The starting design is a nanobody set against a bacterial DUF4326 domain-containing protein, with all three of its CDR loops touching the target. Nothing here has been measured: every structure and outcome is a prediction.

Target sequence: MCKVLNARQVGKHASATRVYIGRPSKWGNPFVIGRDGSRAEVVAKYRAWIVTQPALMNALEELRGRDLVCWCAPLACHGDVLIDLANRR

Starting nanobody: QVQLVESGGGSVQAGGSLRLSCAASGNISDFWEVGWFRQAPGKEREGVAALVILHGLTYYADSVKGRFTVSLDNAKNTVYLQMNSLKPEDTALYYCAAWDVRLSEGDDEEPQYNYWGQGTQVTVSA

This is the structural model for those sequences.
Amino acid sequence: MCKVLNARQVGKHASATRVYIGRPSKWGNPFVIGRDGSRAEVVAKYRAWIVTQPALMNALEELRGRDLVCWCAPLACHGDVLIDLANRR
Amino acid sequence: QVQLVESGGGSVQAGGSLRLSCAASGNISDFWEVGWFRQAPGKEREGVAALVILHGLTYYADSVKGRFTVSLDNAKNTVYLQMNSLKPEDTALYYCAAWDVRLSEGDDEEPQYNYWGQGTQVTVSA
């Protein structure tokens, strides 16, 4: 089962089973807590935004079946959005 | 060592326009975000506009929405702030700043601007 992992725990190097989704990668969340709202509001903004980005939507297959690495786990973050979108049928 | 240099400031009458430039000595595409800030005498520095370089997302303070536009010219390694319909309250020293996330330790919170320019003065007369 694909998971969102914390880079402080596992490192941020890509592998066959892991992809780094933090900044400055293309997957990095452009919305920030405070300026763009609460953690929940930032995650909601990311979800609404990414579906309007054809380049990112077309690239979701890169994430399918892999663990996603950021800095947020176990807190909610944009990785939860990406896991959901990348692993849909 | 990256340096940011602003230019394009000056004096205009209310209703006029100016375009500020922020030129980087390094590759501006290496930054996650470039922001424009301003500080009027006796006031705290405030954010005016920001551009997330990779995605082209823009942010504007409520006081400038619809009047200011931030943009990138990658070929010229420069971020611009187009300021239209200028008002006397826009009078300030304007700074550009850049957020290099490679210098931030895994922070998903506020932008952390690591590099700052020296500023360019904008004066808007009534």

Numbering runs sequentially along each chain, with no antibody scheme. The nanobody sits mainly on a long target loop running from Gly22 to Asp36. In CDR1, Trp32 lies against target Arg23, Pro24, Gly28 and Pro30, and Glu33 forms a salt bridge with target Arg35. CDR2 covers target Lys26, Pro30, Phe31 and the helical Trp49, and extends to Arg35 and Asp36. CDR3 meets target Arg23, Pro24, Val32 and Arg39. Each candidate is compared with the baseline, the best design up to that point.

## Candidate 1: Gly106→Pro

With Gly106→Pro engineered into CDR3, the target is predicted to find the nanobody a tighter partner. Glycine only grazes target Arg8 and Trp71, whereas proline rests against Trp71, as does the neighbouring Asp107 now. Proline offers a nonpolar ring to the indole and restricts the backbone, and either could help. This becomes the baseline.

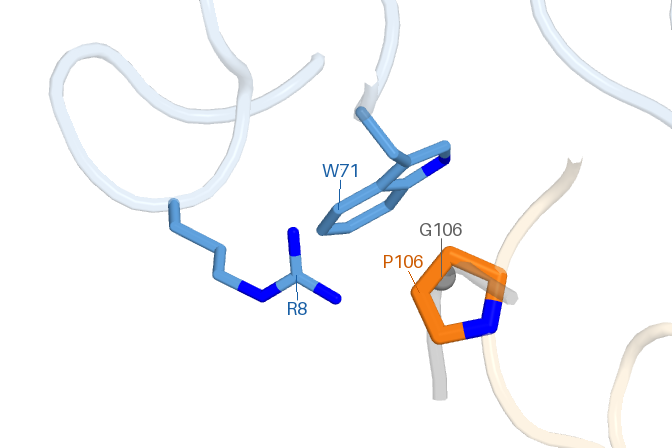
Gly106→Pro beside target Arg8 and Trp71, with the old side chain gray, the new one orange and target residues blue. Here and below, any dashes link polar atoms that lie close in one sampled model; the text goes by what most predictions agree on, which may be fewer bonds.

## Candidate 2: Leu57→Thr

Once Leu57→Thr is added, binding is expected to increase. This CDR2 leucine touches target Pro30, Phe31 and Trp49; the shorter threonine keeps Pro30 and Trp49. Binder Tyr59 also loses its hydrogen bond to target Asp36. A smaller, more polar residue may fit more comfortably, though the lost contacts do not explain a gain. The change is carried forward.

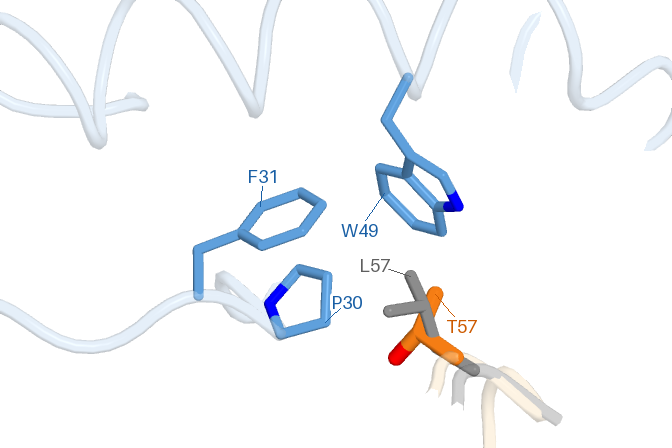
Leu57→Thr with target Pro30, Phe31 and Trp49.

## Candidate 3: Val52→Asp

Next to the baseline, Val52→Asp is predicted to bind far worse. Valine in CDR2 sits against target Pro30, and with aspartate no reliable pose emerges. A carboxylate pressed against a nonpolar ring would give up water without gaining a partner, a likely cause. Valine stays.

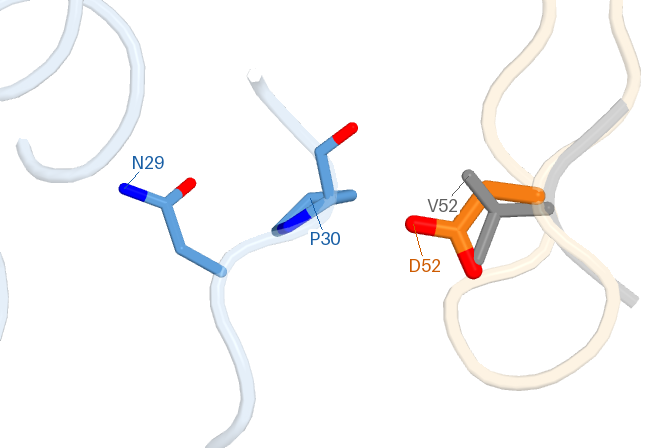
Val52→Asp laid onto the earlier design's pose, near target Asn29 and Pro30.

## Candidate 4: His55→Val

His55→Val should give the target a looser partner, according to the prediction. The CDR2 histidine hydrogen-bonds to the backbone of target Lys26 and Gly28 while lying against Lys26, Pro30 and Trp49. Valine keeps only the nonpolar contacts with Pro30 and Trp49. Its side chain cannot make hydrogen bonds, which probably accounts for the drop, and it is not adopted.

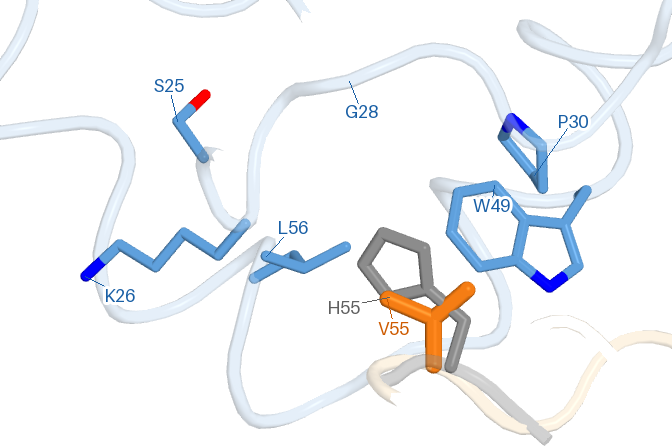
His55→Val among target Ser25, Lys26, Gly28, Pro30, Trp49 and Leu56.

## Candidate 5: Glu109→Phe

With Glu109→Phe, binding is expected to stay about level. In the current baseline, this CDR3 glutamate forms a salt bridge with target Arg39, while phenylalanine merely brushes target Val32 and Ile33. Binder Asp108 picks up packing and a backbone hydrogen bond with Ile33, which may offset the loss. The baseline stands.

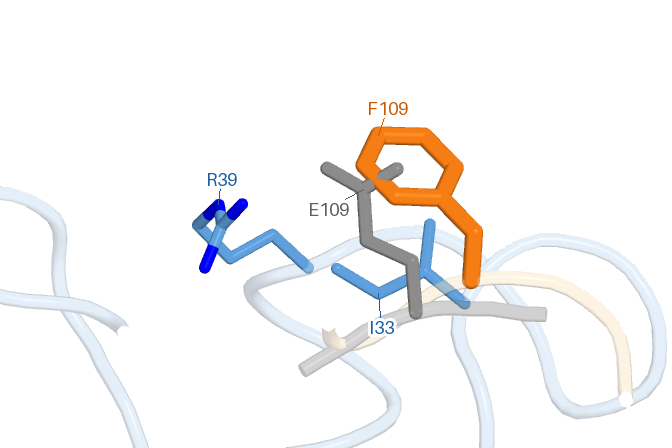
Glu109→Phe with target Ile33 and Arg39.

## Candidate 6: Pro111→Ile

The Pro111→Ile candidate is predicted to bind about as well as the baseline. Proline in CDR3 touches target Val32, and isoleucine reaches Arg35 as well. Binder Glu109 gains contact with target Ile33, but Asp107 loses a salt bridge to target Arg23. The extra bulk seems to trade one contact for another, and it is not kept.

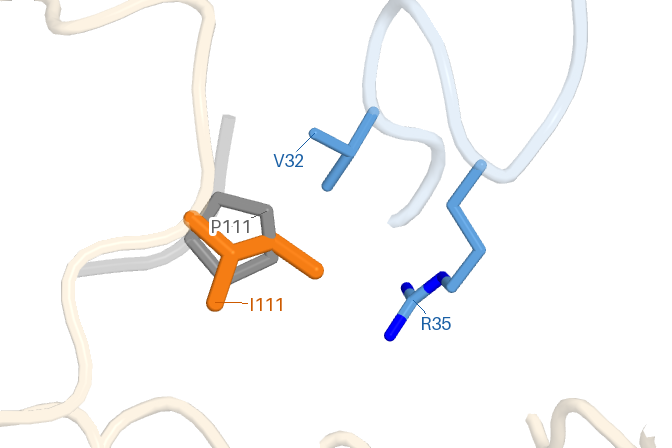
Pro111→Ile beside target Val32 and Arg35.

## Candidate 7: Glu110→Val

If Glu110→Val is introduced, the target is expected to find an essentially unchanged partner. Glutamate only skims target Val32 and Ile33, and valine only skims Ile33. This CDR3 side chain appears too peripheral for its charge to matter much. Glutamate remains.

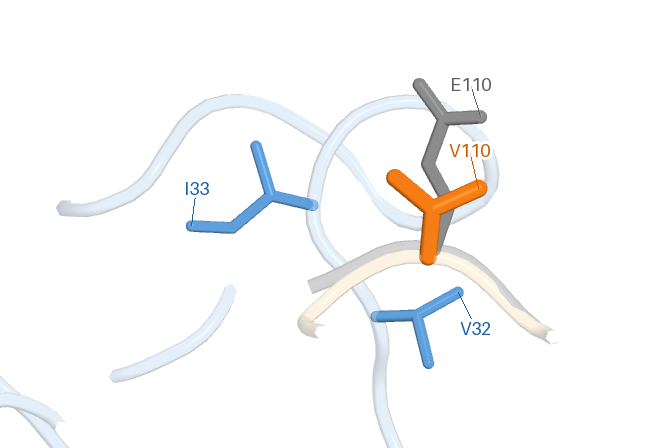
Glu110→Val near target Val32 and Ile33.

## Candidate 8: Tyr59→Asp

Tyr59→Asp is expected to decrease binding sharply. The CDR2 tyrosine lies against target Arg35, and the aspartate candidate has no dependable pose. An acid might seem a natural partner for arginine, but this one is short, lacks the ring's broad face and may be repelled by target Asp36. The change is dropped.

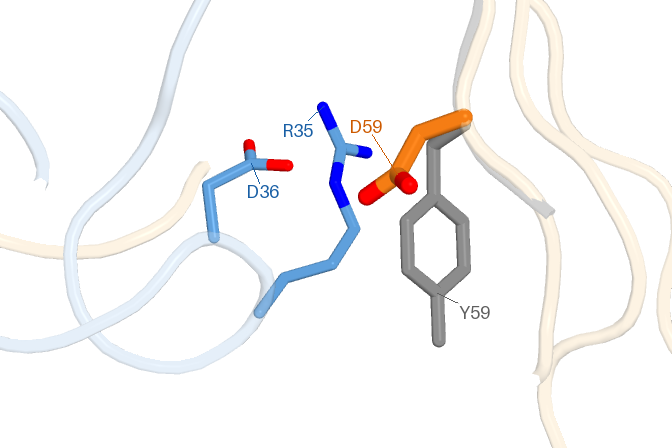
Tyr59→Asp laid onto the earlier design's pose, with target Arg35 and Asp36.

## Candidate 9: Pro111→Ala

Compared with the baseline, Pro111→Ala is predicted to bind better. Alanine gives up most of proline's contact with target Val32, but other CDR3 residues gain: Glu105 meets target Lys12, Asp107 rests on Trp71, and Asp108 forms a salt bridge with Arg8. Since isoleucine brought no benefit, small size may be what lets the loop settle differently. This is the new baseline.

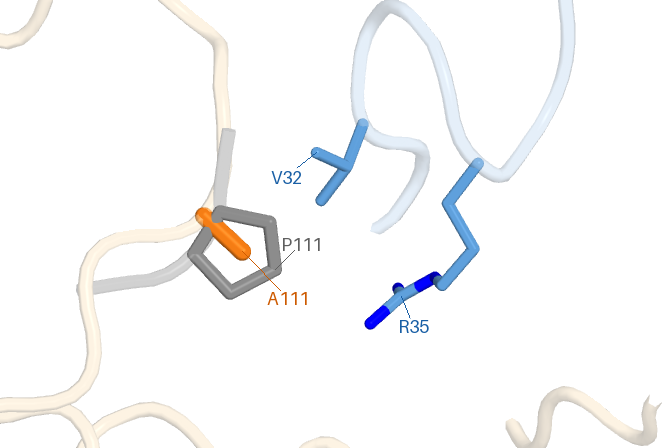
Pro111→Ala with target Val32 and Arg35.

## Candidate 10: Glu109→Pro

With Glu109→Pro, the nanobody is modelled as a looser partner. In the new baseline, Glu109 packs against target Ile33 and makes a backbone-to-backbone hydrogen bond with it, alongside the Arg39 salt bridge. Proline retains only the packing, and binder Glu105 loses target Lys12 and Trp71. Phenylalanine lost the salt bridge without a penalty, so proline's rigid backbone and missing amide hydrogen are the likelier causes. It is set aside.

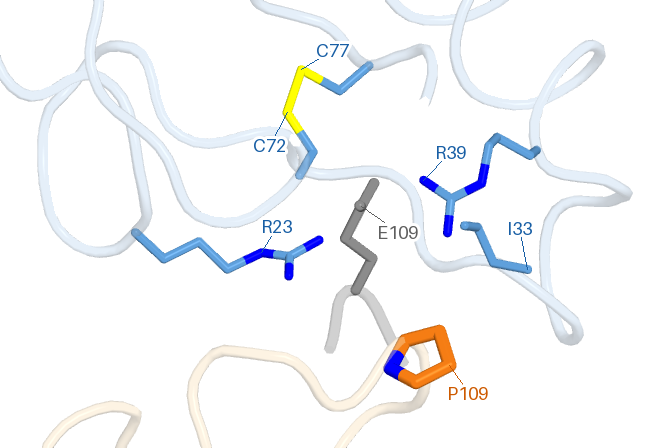
Glu109→Pro among target Arg23, Ile33, Arg39, Cys72 and Cys77.

## Candidate 11: Val52→Ile

Once Val52→Ile is made, predicted binding decreases. Both residues touch target Pro30, but the distant salt bridge between binder Asp108 and target Arg8 disappears. The local contacts offer no clear explanation; the extra carbon may nudge the nanobody out of position. Valine is retained.

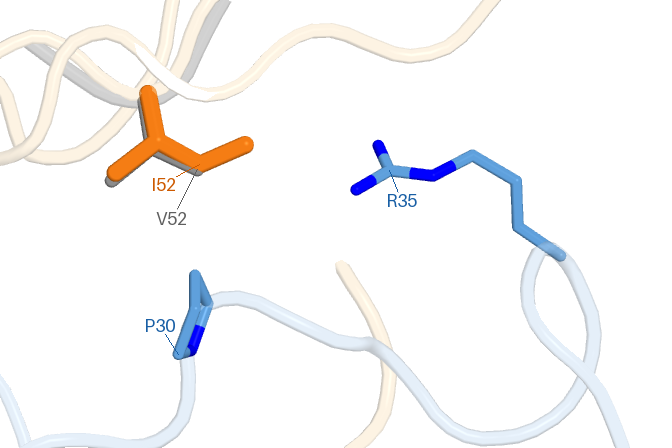
Val52→Ile beside target Pro30 and Arg35.

## Candidate 12: Glu33→Asp

Glu33→Asp is predicted to bind roughly as well as the baseline. The shorter CDR1 acid preserves the salt bridge with target Arg35, although some CDR3 contacts shift. The pairing apparently tolerates either length, and the baseline keeps glutamate.

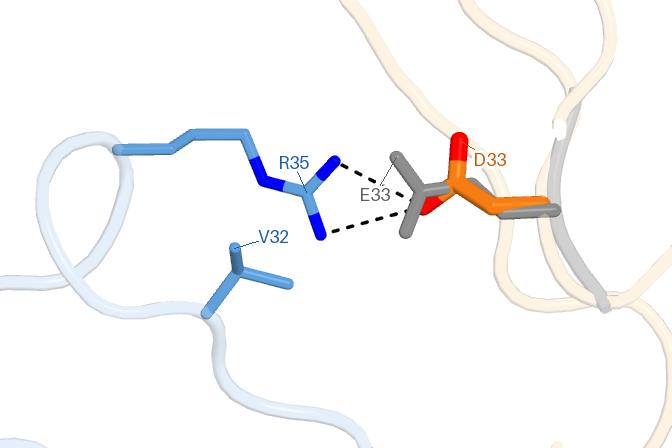
Glu33→Asp with target Val32 and Arg35.

## Candidate 13: His55→Arg

If His55→Arg is built in, the target is expected to find a much looser partner. Histidine's packing and backbone hydrogen bond with target Lys26 vanish as arginine lies against target Trp49 and Leu56. Binder Leu54 loses Lys26 too. As with valine, the hold on this stretch of backbone is gone, and a long positive side chain near lysine may add to the cost. Histidine stays.

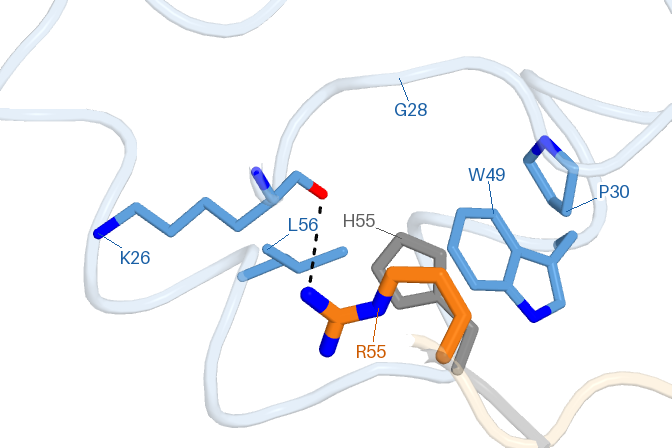
His55→Arg among target Lys26, Gly28, Pro30, Trp49 and Leu56.

## Candidate 14: Tyr59→Leu

With Tyr59→Leu, binding is expected to fall below the baseline. Leucine touches target Phe31 instead of Arg35, and binder His55 no longer packs against target Lys26. Together with the aspartate result, this suggests that tyrosine's flat ring suits Arg35 in a way that neither replacement can match. Leucine is not carried forward.

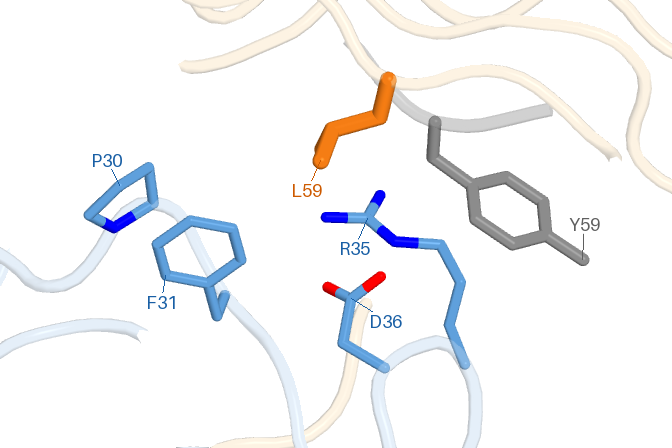
Tyr59→Leu near target Pro30, Phe31, Arg35 and Asp36.

## Candidate 15: Trp99→Tyr/Asp107→Asn

Next to the baseline, Trp99→Tyr/Asp107→Asn is predicted to bind better. Both CDR3 positions lose contacts: Trp99 lay against target Arg23 and Val32, and Asp107 paired with Arg23 and touched Trp71, while their replacements make only glancing contact. Binder Glu105 also loses its contacts.

Elsewhere, His55 gains target Pro30 and a hydrogen bond to the Gly28 backbone, and the Pro106 backbone bonds to target Arg8. The interface may be seating itself more favorably, but neither change can be credited alone. Both enter the baseline.

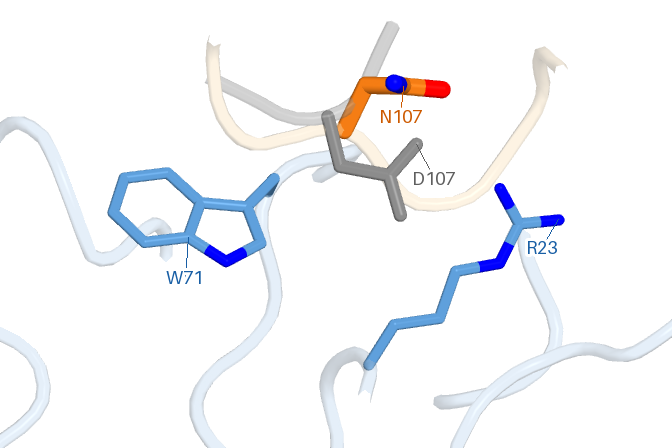
Asp107→Asn with target Arg23 and Trp71.

## Candidate 16: Tyr113→Phe

Tyr113→Phe is predicted to leave the target with much the same partner. This CDR3 tyrosine hardly reaches target Arg35, and phenylalanine makes no consistent contact. The hydroxyl seems to contribute little, and the baseline is unchanged.

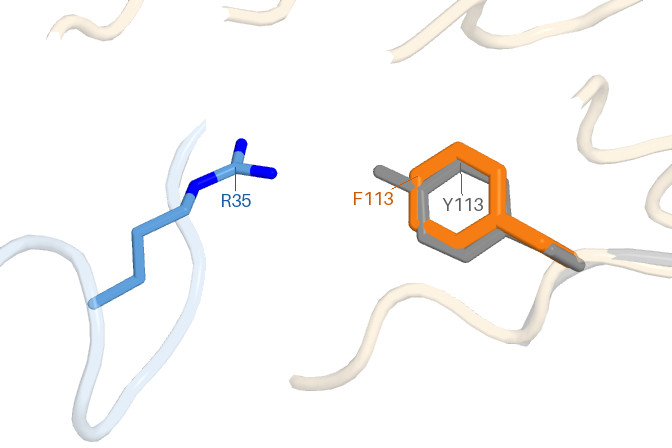
Tyr113→Phe near target Arg35.

## Candidate 17: Glu109→Val

Once Glu109→Val is considered, binding is expected to hold about level. Valine loses the salt bridge with target Arg39, but keeps the packing and backbone hydrogen bond with Ile33 and adds contact with target Cys72. Set beside proline, this suggests that an ordinary backbone matters more here than charge. With no gain, glutamate stays.

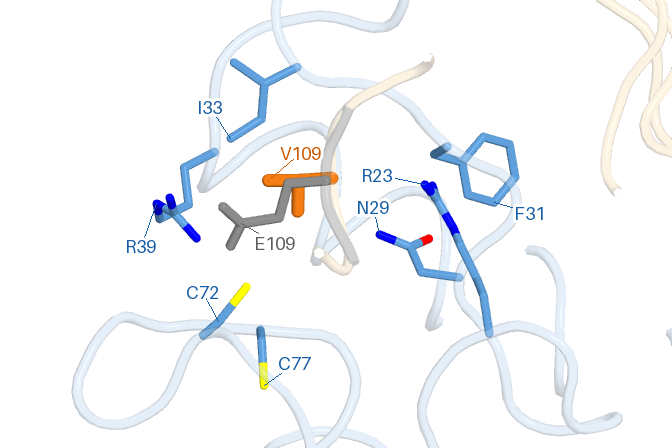
Glu109→Val among target Arg23, Asn29, Phe31, Ile33, Arg39, Cys72 and Cys77.

## Candidate 18: Asp108→Tyr

Against the baseline, Asp108→Tyr is predicted to bind far worse. By now Asp108 packs against target Trp71, Cys72 and His78, hydrogen-bonds to the Trp71 backbone, and uses its own backbone to bond with target Arg23 and Asn29. Tyrosine loses all of this, resting on Asn29 and Cys77 instead. The ring is probably too large for a niche that suits a short polar group. Aspartate is kept.

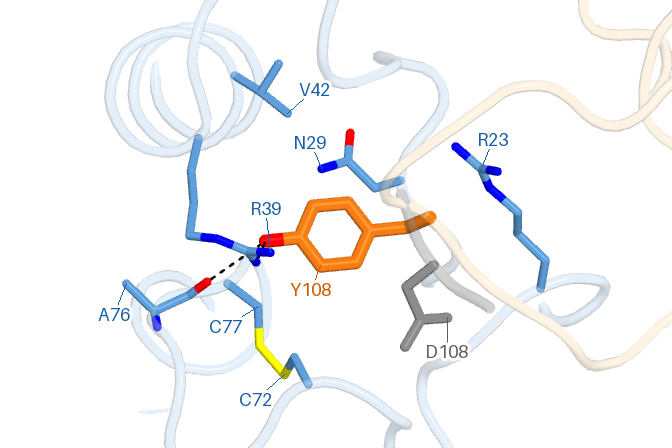
Asp108→Tyr among target Arg23, Asn29, Arg39, Val42, Cys72, Ala76 and Cys77.

## The resulting design

The best design overall is candidate 15, carrying Leu57→Thr/Trp99→Tyr/Gly106→Pro/Asp107→Asn/Pro111→Ala. It is predicted to bind far better than the starting nanobody, and its interface is modelled with confidence.

Final sequence: QVQLVESGGGSVQAGGSLRLSCAASGNISDFWEVGWFRQAPGKEREGVAALVILHGTTYYADSVKGRFTVSLDNAKNTVYLQMNSLKPEDTALYYCAAYDVRLSEPNDEEAQYNYWGQGTQVTVSA

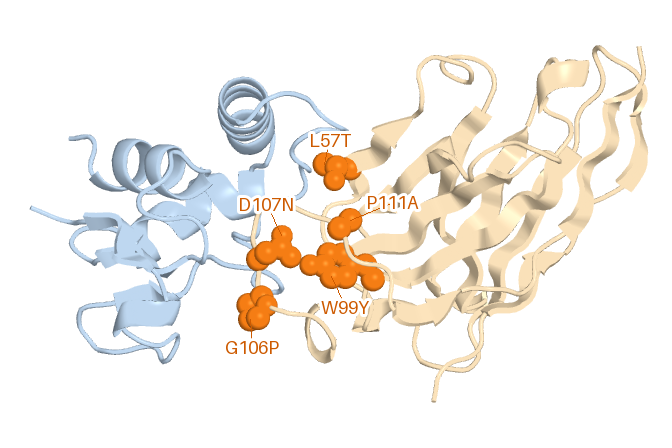
The whole final complex, with the target pale blue, the binder pale orange and side chains that differ from the start as orange spheres.

## What this target wants

The predictions favor a close CDR2 fit around target Lys26, Pro30 and Trp49: a compact nonpolar valine at 52, a hydrogen-bonding histidine at 55 and a small threonine at 57. At target Arg35 they favor the aromatic Tyr59, while either acid serves at binder position 33. Binder Trp32 and Val101 cover target Arg23 and Pro24, though neither was varied.

In CDR3, the predictions favor proline at 106 against target Trp71, a short polar aspartate at 108, a backbone at 109 free to bond with target Ile33, and a small residue at 111. Tyr99 and Asn107 are supported only as a pair. Positions 110 and 113 tolerate the changes tried, as does 109 apart from proline.

The changes to avoid, by prediction, are charge or added bulk at 52, loss of the histidine at 55 or the ring at 59, a large aromatic at 108, and proline at 109.